# Reviewing a nanobody interface with ThiS

The target is the thiamine biosynthesis protein ThiS from Flavobacteriaceae: MINIKVNHTSYQFPAQVTLDQILTQLDISVSGIAVAINEHIITRSQWVSTIPNDGDAVLIIKATQGG

The starting binder is a nanobody (VHH): EVQLVESGGGLVQPGGSLRLSCAASGRTSSIRLLAWFRQAPGQEREFVAGITWNGLVMLYADSVRGRFTNSRDNSKNTLYLQMNSLRAEDTAVYYCAASTGRDLLGMPREEIYDYWGQGTLVTVSS

Structure prediction before any mutation:
């Protein structure tokens, strides 16, 4: 298990978890969101191939209201 | 239609260890989250540790991180809480709780849990 922060809460996931799997495991709605790891935006096409390291911070950013 | 039974509570000295069990029965296929909460006398019930039913995601309260460990035994539908380095402030009734909903970011919130056990008392005293 490795520690990954998701929106400032530190969860434990299996090693080698992909960003796509993190979103799926936490049942996060992916419509209208952007995702950053350690302040670097990860594009939607890269989610399935991105594997965060232990201690990484994932930030899920919802689109601004008014859309 | 889900039943949760806690066991393993007791009296232990500071610095000691204790292992709690929570046996789930009934329609356990509907469970998505399992958690431990605790309530000390005169305090509100607080989140201790949580785990997804599939065992892939875990969360710990800051006060217990590094000292308590969740685990599941899929073959017995049982959730365990290994409590190490116990302190007097860990004295409480410990409750097992289960949620059938998918609000996993809400894991530490007691409002999402549909089923609760009766509790098992842990006393840490010298």
């Amino acid at each position: 298990m490795i520690n990954i922060k998701v929106n400032h809460t530190s969860y434990q996931f299996p090693a080698q978890v992909t960003l796509d799997q993190i979103l799926t495991q936490l049942d996060i709605s992916v419509s209208g969101i952007a995702v950053a790891i350690n302040e670097h935006i990860i594009t939607r096409s890269q989610w399935v191939s991105t594997i965060p390291n232990d201690g990484d911070a994932v930030l899920i950013i919802k689109a601004t209201q008014g859309g | 239609e889900v039943q949760l039974v806690e066991s393993g509570g007791g009296l232990v000295q500071p610095g000691g260890s204790l292992r709690l069990s929570c046996a789930a029965s009934g329609r356990t296929s509907s469970i998505r989250l399992l958690a431990w909460f605790r309530q000390a006398p005169g305090q509100e019930r607080e989140f201790v540790a949580g785990i997804t039913w599939n065992g892939l995601v875990m969360l710990y309260a800051d006060s217990v991180r590094g000292r308590f460990t969740n685990s599941r035994d899929n073959s017995k539908n049982t959730l365990y809480l290994q409590m190490n380095s116990l302190r007097a402030e860990d004295t409480a009734v410990y409750y097992c709780a289960a949620s059938t909903g998918r609000d996993l970011l809400g894991m530490p919130r007691e409002e999402i849990y549909d089923y609760w056990g009766q509790g098992t008392l842990v006393t840490v005293s010298s």

The site spans the target's strand around Y11 and Q12, the helical residues Q25 and L26, and the loop from D27 onward. The binder's CDR2 lies along the strand and reaches Q25, while CDR3 meets Y11 and L26 through I28. Numbering is sequential along each chain, not by an antibody scheme.

All structures and binding effects here come from a prediction model, not from experiments. Each round makes substitutions in the incumbent, the best design so far, and is compared with it.

## Round 1: N54S and M58L

In CDR2, N54 hydrogen-bonds to target Q25, while M58 rests against target M1 and shares a backbone hydrogen bond with Q12. The pair is predicted to strengthen binding greatly and is carried forward. S54 and L58 make the same contacts, which leaves the gain unexplained, though shorter, less flexible side chains may cost less to hold in place.

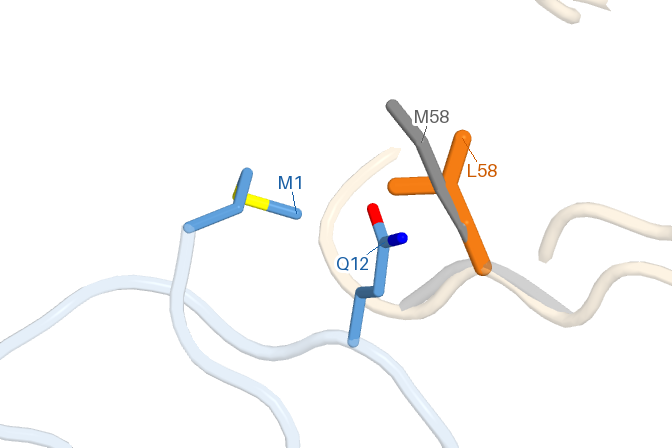
M58L beside target M1 and Q12, with the old side chain gray, the new one orange and target residues blue. Only one of the repeated predictions is pictured each time, with dashes for its possible hydrogen bonds; the discussion ignores those that don't recur across predictions.

## Round 2: L56F and V57L

CDR2's L56 lies against target P14 and Q25, and V57 nestles among Y11, F13 and Q25. The calculation strongly disfavors the variant, and the incumbent stays. The model cannot place this binder reliably, so its contacts are unknown. Both side chains grow, making crowding plausible.

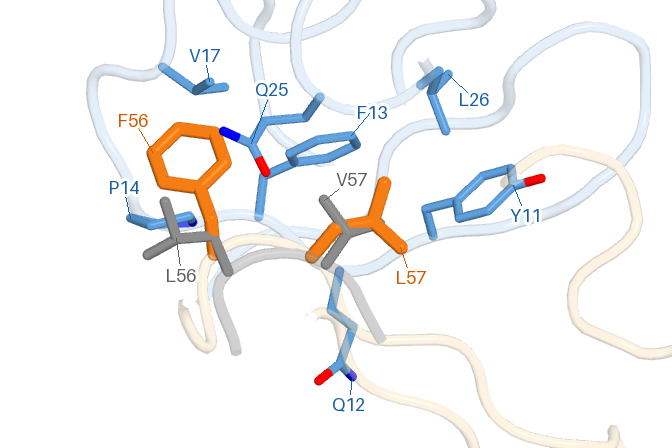
L56F and V57L near target Y11, F13, P14 and Q25.

## Round 3: M107W and E110M

In CDR3, M107 only grazes target Y11, and E110 has no lasting contact. This variant outperforms in silico and becomes the incumbent.

W107 settles against Y11 and L26, while M110 stays off the target. Binder D103 and L104 gain backbone hydrogen bonds with D27 and L26, and D103 also bonds to the S29 backbone, although L105 loses its backbone bond to Y11. The broad indole may help seat the loop, but its effect cannot be separated from that of E110M.

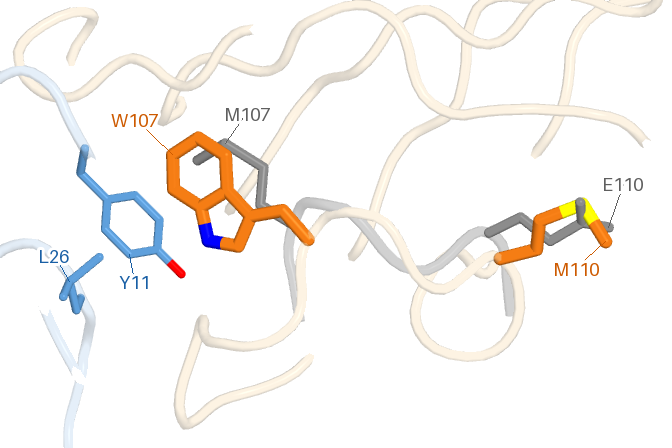
M107W and E110M, shown with target Y11 and L26.

## Round 4: L104R and L105F

CDR3's L104 covers target L26 and D27 and bonds backbone to backbone with L26, while L105 touches I28. The result is a poorer predicted binder and is set aside. R104 keeps those contacts and adds a hydrogen bond to the Q25 backbone, and F105 extends to I60. The extra contacts may not repay the cost of fitting a charge and a ring here.

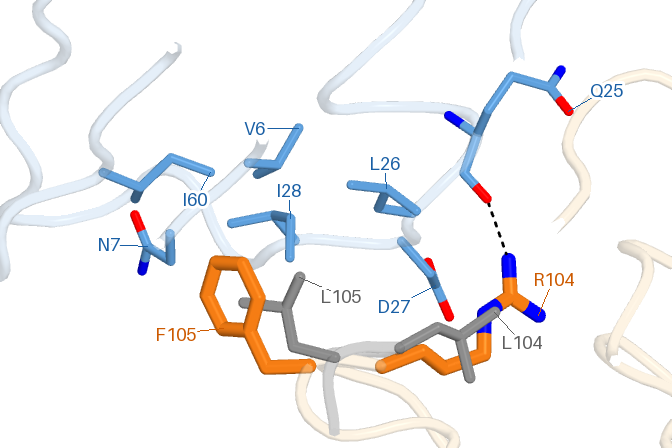
L104R and L105F near target Q25, L26, D27, I28 and I60.

## Round 5: L104V and L105V

The same leucines, which cover target L26 through I28, are both shortened. By the model, this design is much less likely to bind, and it is dropped. V104 merely brushes Y11 and L26 and loses the backbone bond, although V105 touches L26 and I28 and binder R32 meets D27. Valine may lack the reach needed at 104.

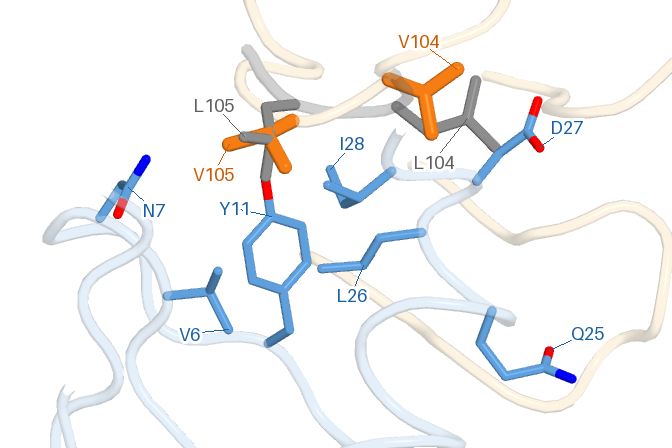
L104V and L105V near target Y11, L26, D27 and I28.

## Round 6: S54A and L56I

Binder S54 hydrogen-bonds to target Q25, and L56 leans on P14 and Q25. These substitutions are predicted to weaken binding and are not kept. I56 retains both partners, but A54 has no hydroxyl and hardly reaches Q25. The lost bond is a likely cause, though isoleucine's different branching could contribute.

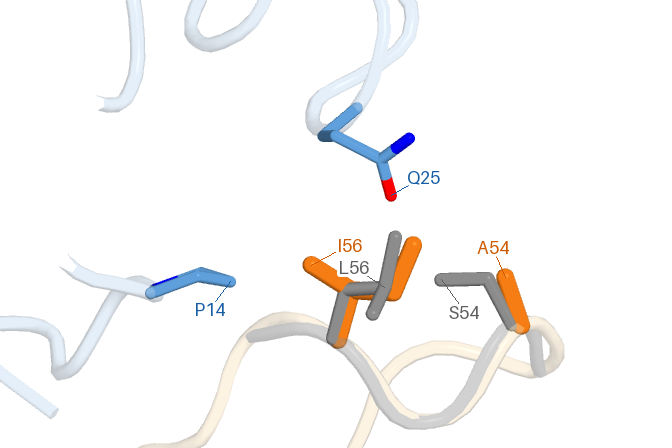
S54A and L56I beside target P14 and Q25.

## Round 7: L56I and D103S

L56, next to target P14 and Q25, changes along with D103, which bonds to the backbone of D27 and S29. The variant underperforms badly in silico, leaving the incumbent in place. I56 again holds its contacts, but S103 loses both bonds and only skims L26 through I28. With L56I common to both rounds, D103S appears costlier than S54A.

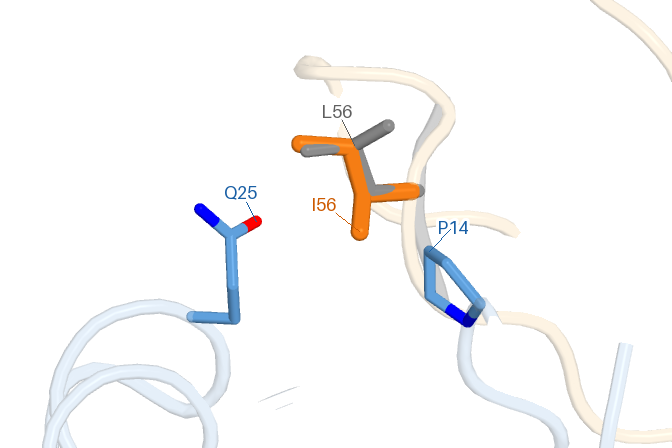
L56I with target P14 and Q25.

## Round 8: D103N and W107M

Binder D103, bonded to target D27 and S29, loses its charge, and W107, against Y11 and L26, reverts to methionine. The design is a far poorer predicted binder and is discarded. No dependable arrangement emerges for the complex. Altering both supports together may unsettle CDR3.

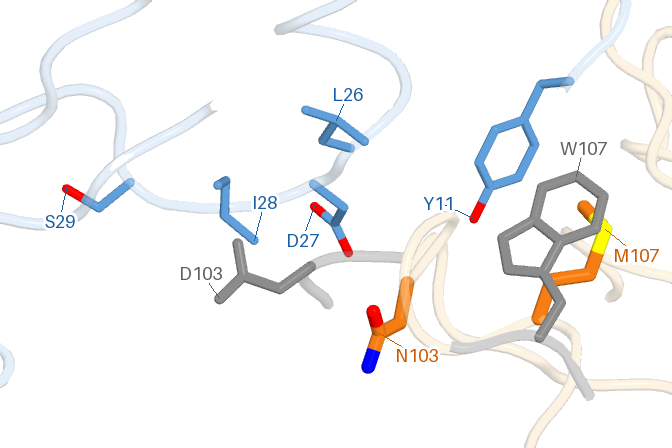
D103N and W107M near target Y11, L26, D27 and S29.

## Round 9: L58F and S99R

In the incumbent, L58 holds only its backbone bond with target Q12, and CDR3's S99 makes no consistent contact. The calculation favors this pair, and both join the incumbent.

F58 keeps the bond and lays its ring against M1, while R99 stays clear of the target. D103 loses its bond to S29 and in this design forms a salt bridge with K62. Better nonpolar cover of M1 could explain the gain, but R99 may act indirectly.

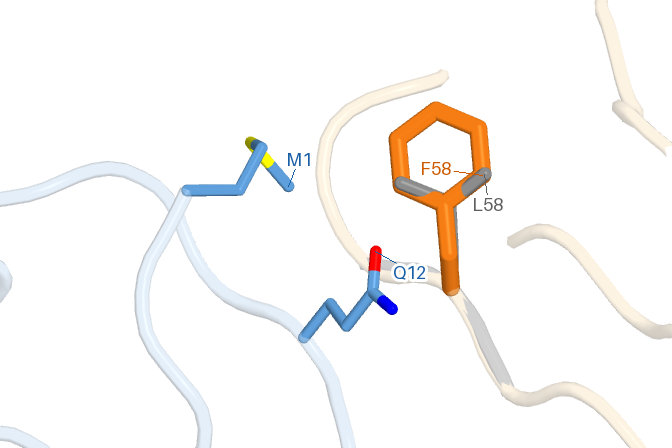
L58F beside target M1 and Q12.

## Round 10: D103N and L104F

Binder D103 pairs with target K62 and the D27 backbone, while L104 lies over L26 and D27. The model rates the variant less likely to bind, so it is not adopted. Both backbone bonds survive, N103 bonds to the S29 backbone, F104 adds Q25, and binder W107 touches L26. Neutral asparagine cannot form the K62 salt bridge, which may outweigh these additions.

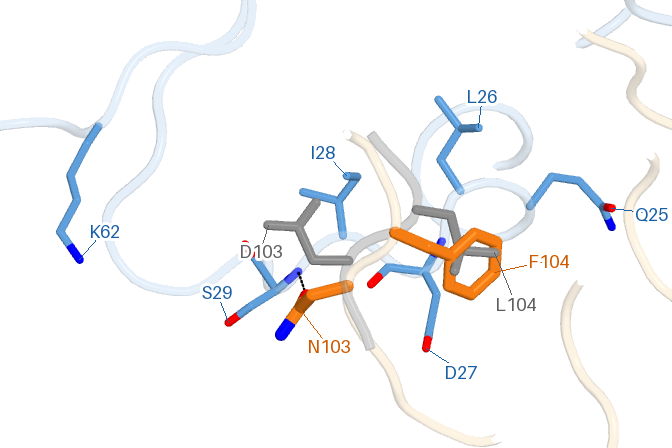
D103N and L104F near target Q25, L26, D27, S29 and K62.

## Round 11: D103F and W107F

Phenylalanine replaces both D103, the partner of target D27 and K62, and W107, which rests on Y11. Binding is predicted to weaken sharply, and the incumbent stands. F103 lies against L26 and D27 and keeps a backbone bond to D27, F107 touches Y11 and L26, and binder L105 gains V6, N7 and L26. However, the salt bridge is gone and L104 lets go of L26, suggesting a displaced loop.

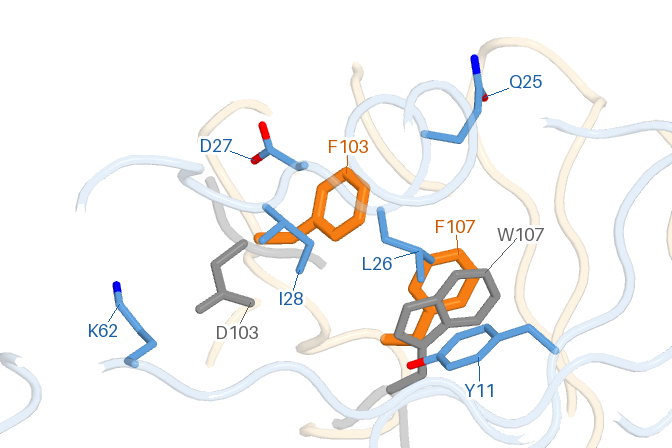
D103F and W107F near target Y11, L26, D27 and K62.

## Round 12: F58M and W107M

Binder F58, against target M1 and bonded to Q12, and W107, against Y11, both return to methionine. This version underperforms in silico and is left behind. The methionines keep the same partners, and L105 gains V6 and Y11. The contacts do not explain the decline, though rigid rings may cover these surfaces better.

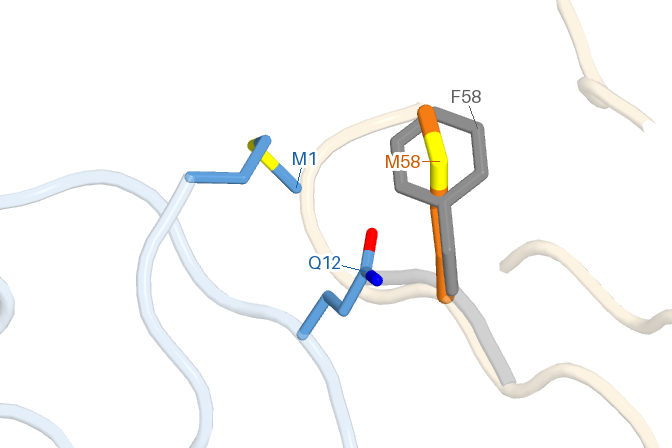
F58M beside target M1 and Q12.

## Round 13: L56W and L104W

Tryptophan replaces L56, beside target P14 and Q25, and L104, over L26 and D27. The pair is heavily disfavored by the calculation and is not retained. W56 adds Q21, W104 adds Q25, and binder W107 touches L26, but the backbone bond from 104 to L26 disappears. The bulky rings may prevent a close approach to the helix.

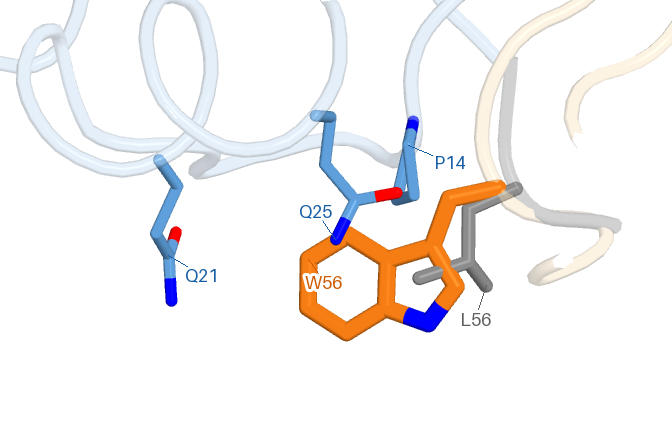
L56W near target P14, Q21 and Q25.

## Round 14: L104K and L105I

Binder L104 sits on target L26 and D27, and L105 on I28. The substitutions give a much poorer predicted binder, so the leucines stay. K104 keeps its contacts and bonds to the Q25 backbone, as arginine did, and I105 adds N7. Binder R32, D103 and G106 also gain contacts with D27, S29 and Y11, respectively. None of this explains the drop, though partly burying lysine's charge could be costly.

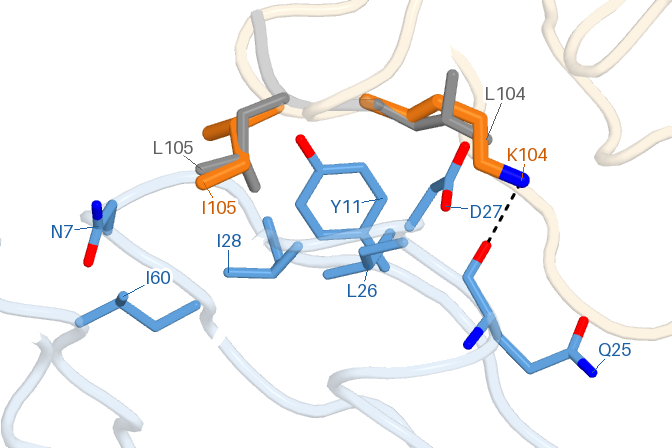
L104K and L105I near target N7, Q25, L26, D27 and I28.

## Round 15: R102E and L104Y

CDR3's R102 forms a salt bridge with target D27, and L104 grips L26 and D27. The variant is predicted to weaken binding and goes no further. E102 still touches D27 but now carries the same charge. Y104 makes only glancing contact with Y11 and L26 and loses the backbone bond, while L105 gains Y11. Either repulsion or poorer seating could be responsible.

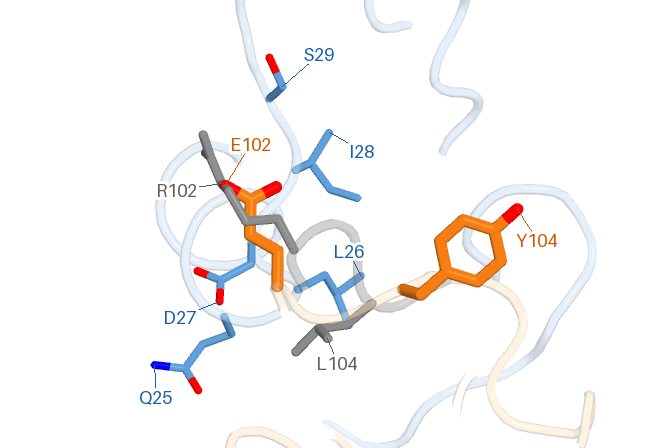
R102E and L104Y near target L26, D27 and I28.

## Round 16: V57A and L105I

Binder V57 fits among target Y11, F13 and Q25, and L105 meets I28. By the model, binding becomes far less likely, and the incumbent holds. I105 keeps I28, but A57 retains only F13. A new bond from binder T52 to Q25 and W107's contact with L26 do not compensate. An underfilled hollow is plausible, although L105I also featured in round 14's large decline.

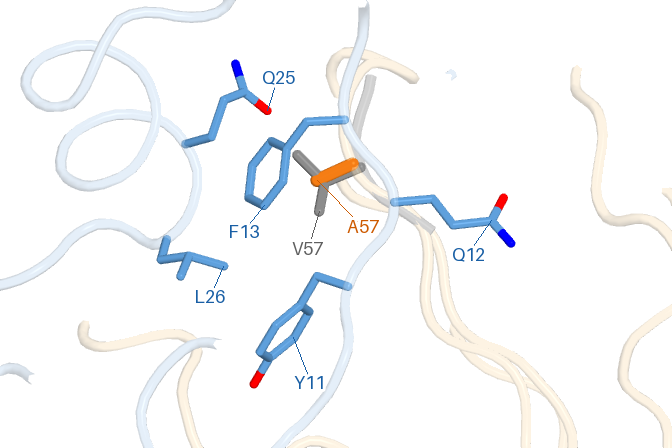
V57A near target Y11, F13 and Q25.

## Round 17: S54N and W107M

Binder S54, bonded to target Q25, and W107, against Y11, revert to their starting residues. The calculation disfavors the reversal, and it is not kept. N54 and M107 keep those partners and L105 gains V6, so contacts offer little explanation. The result agrees with round 12 in suggesting that tryptophan suits 107 better than methionine.

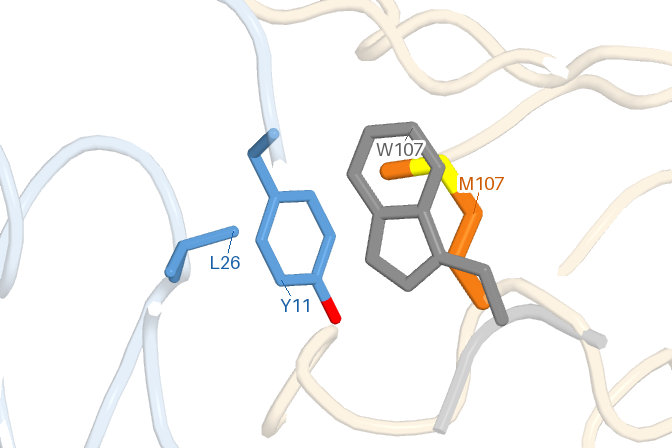
W107M with target Y11 and L26.

## Round 18: V57L and L104K

Binder V57, among target Y11, F13 and Q25, is lengthened, and L104, over L26 and D27, gains a charge. The design greatly underperforms in silico and is dropped. The model finds no trustworthy placement, as with V57L in round 2. Since L104K left the complex defined in round 14, crowding at 57 is the likelier cause of that failure.

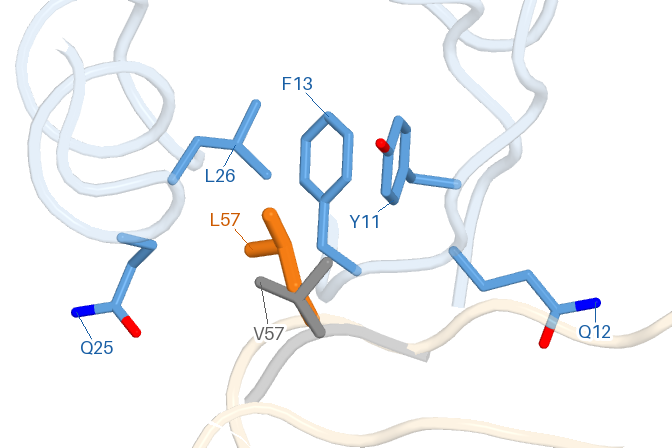
V57L near target Y11, F13 and Q25.

## The resulting design

The best design comes from round 9 and carries N54S, M58F, S99R, M107W and E110M. It is a far better predicted binder than the start, with a confidently modelled interface.

Its sequence is: EVQLVESGGGLVQPGGSLRLSCAASGRTSSIRLLAWFRQAPGQEREFVAGITWSGLVFLYADSVRGRFTNSRDNSKNTLYLQMNSLRAEDTAVYYCAARTGRDLLGWPRMEIYDYWGQGTLVTVSS

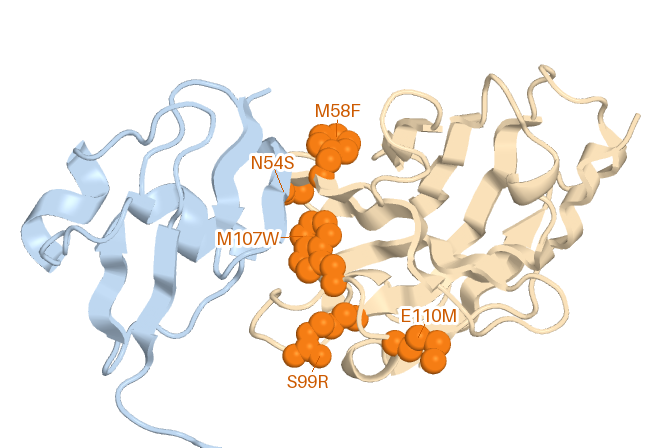
The whole complex, with the target pale blue, the binder pale orange and side chains that differ from the start as orange spheres.

## What the predictions favor

Substitutions always came in pairs, so these preferences are inferences. In CDR2, the predictions favor a small hydrogen-bonding residue at 54 for target Q25, leucine at 56 against P14, and valine at 57 between Y11 and F13. An aromatic at 58 covers M1 while its backbone pairs with Q12. Binder L59 and Y60 also contact this strand but remain untested.

In CDR3, they favor leucines at 104 and 105 over target L26 through I28, and tryptophan at 107 against Y11. Complementary charges border this patch: binder R32 and R102 pair with D27, and D103 pairs with K62. Backbone bonds from 103 and 104 to D27 and L26 appear to seat the loop. R99 and M110 have no demonstrated role of their own.

The models argue against resizing 57, placing large rings at 56, removing the charge at 103 or reversing it at 102, and putting charged, aromatic or shorter residues at 104. Added contacts often accompany weaker predicted binding, so this target appears to reward close fit over extra reach.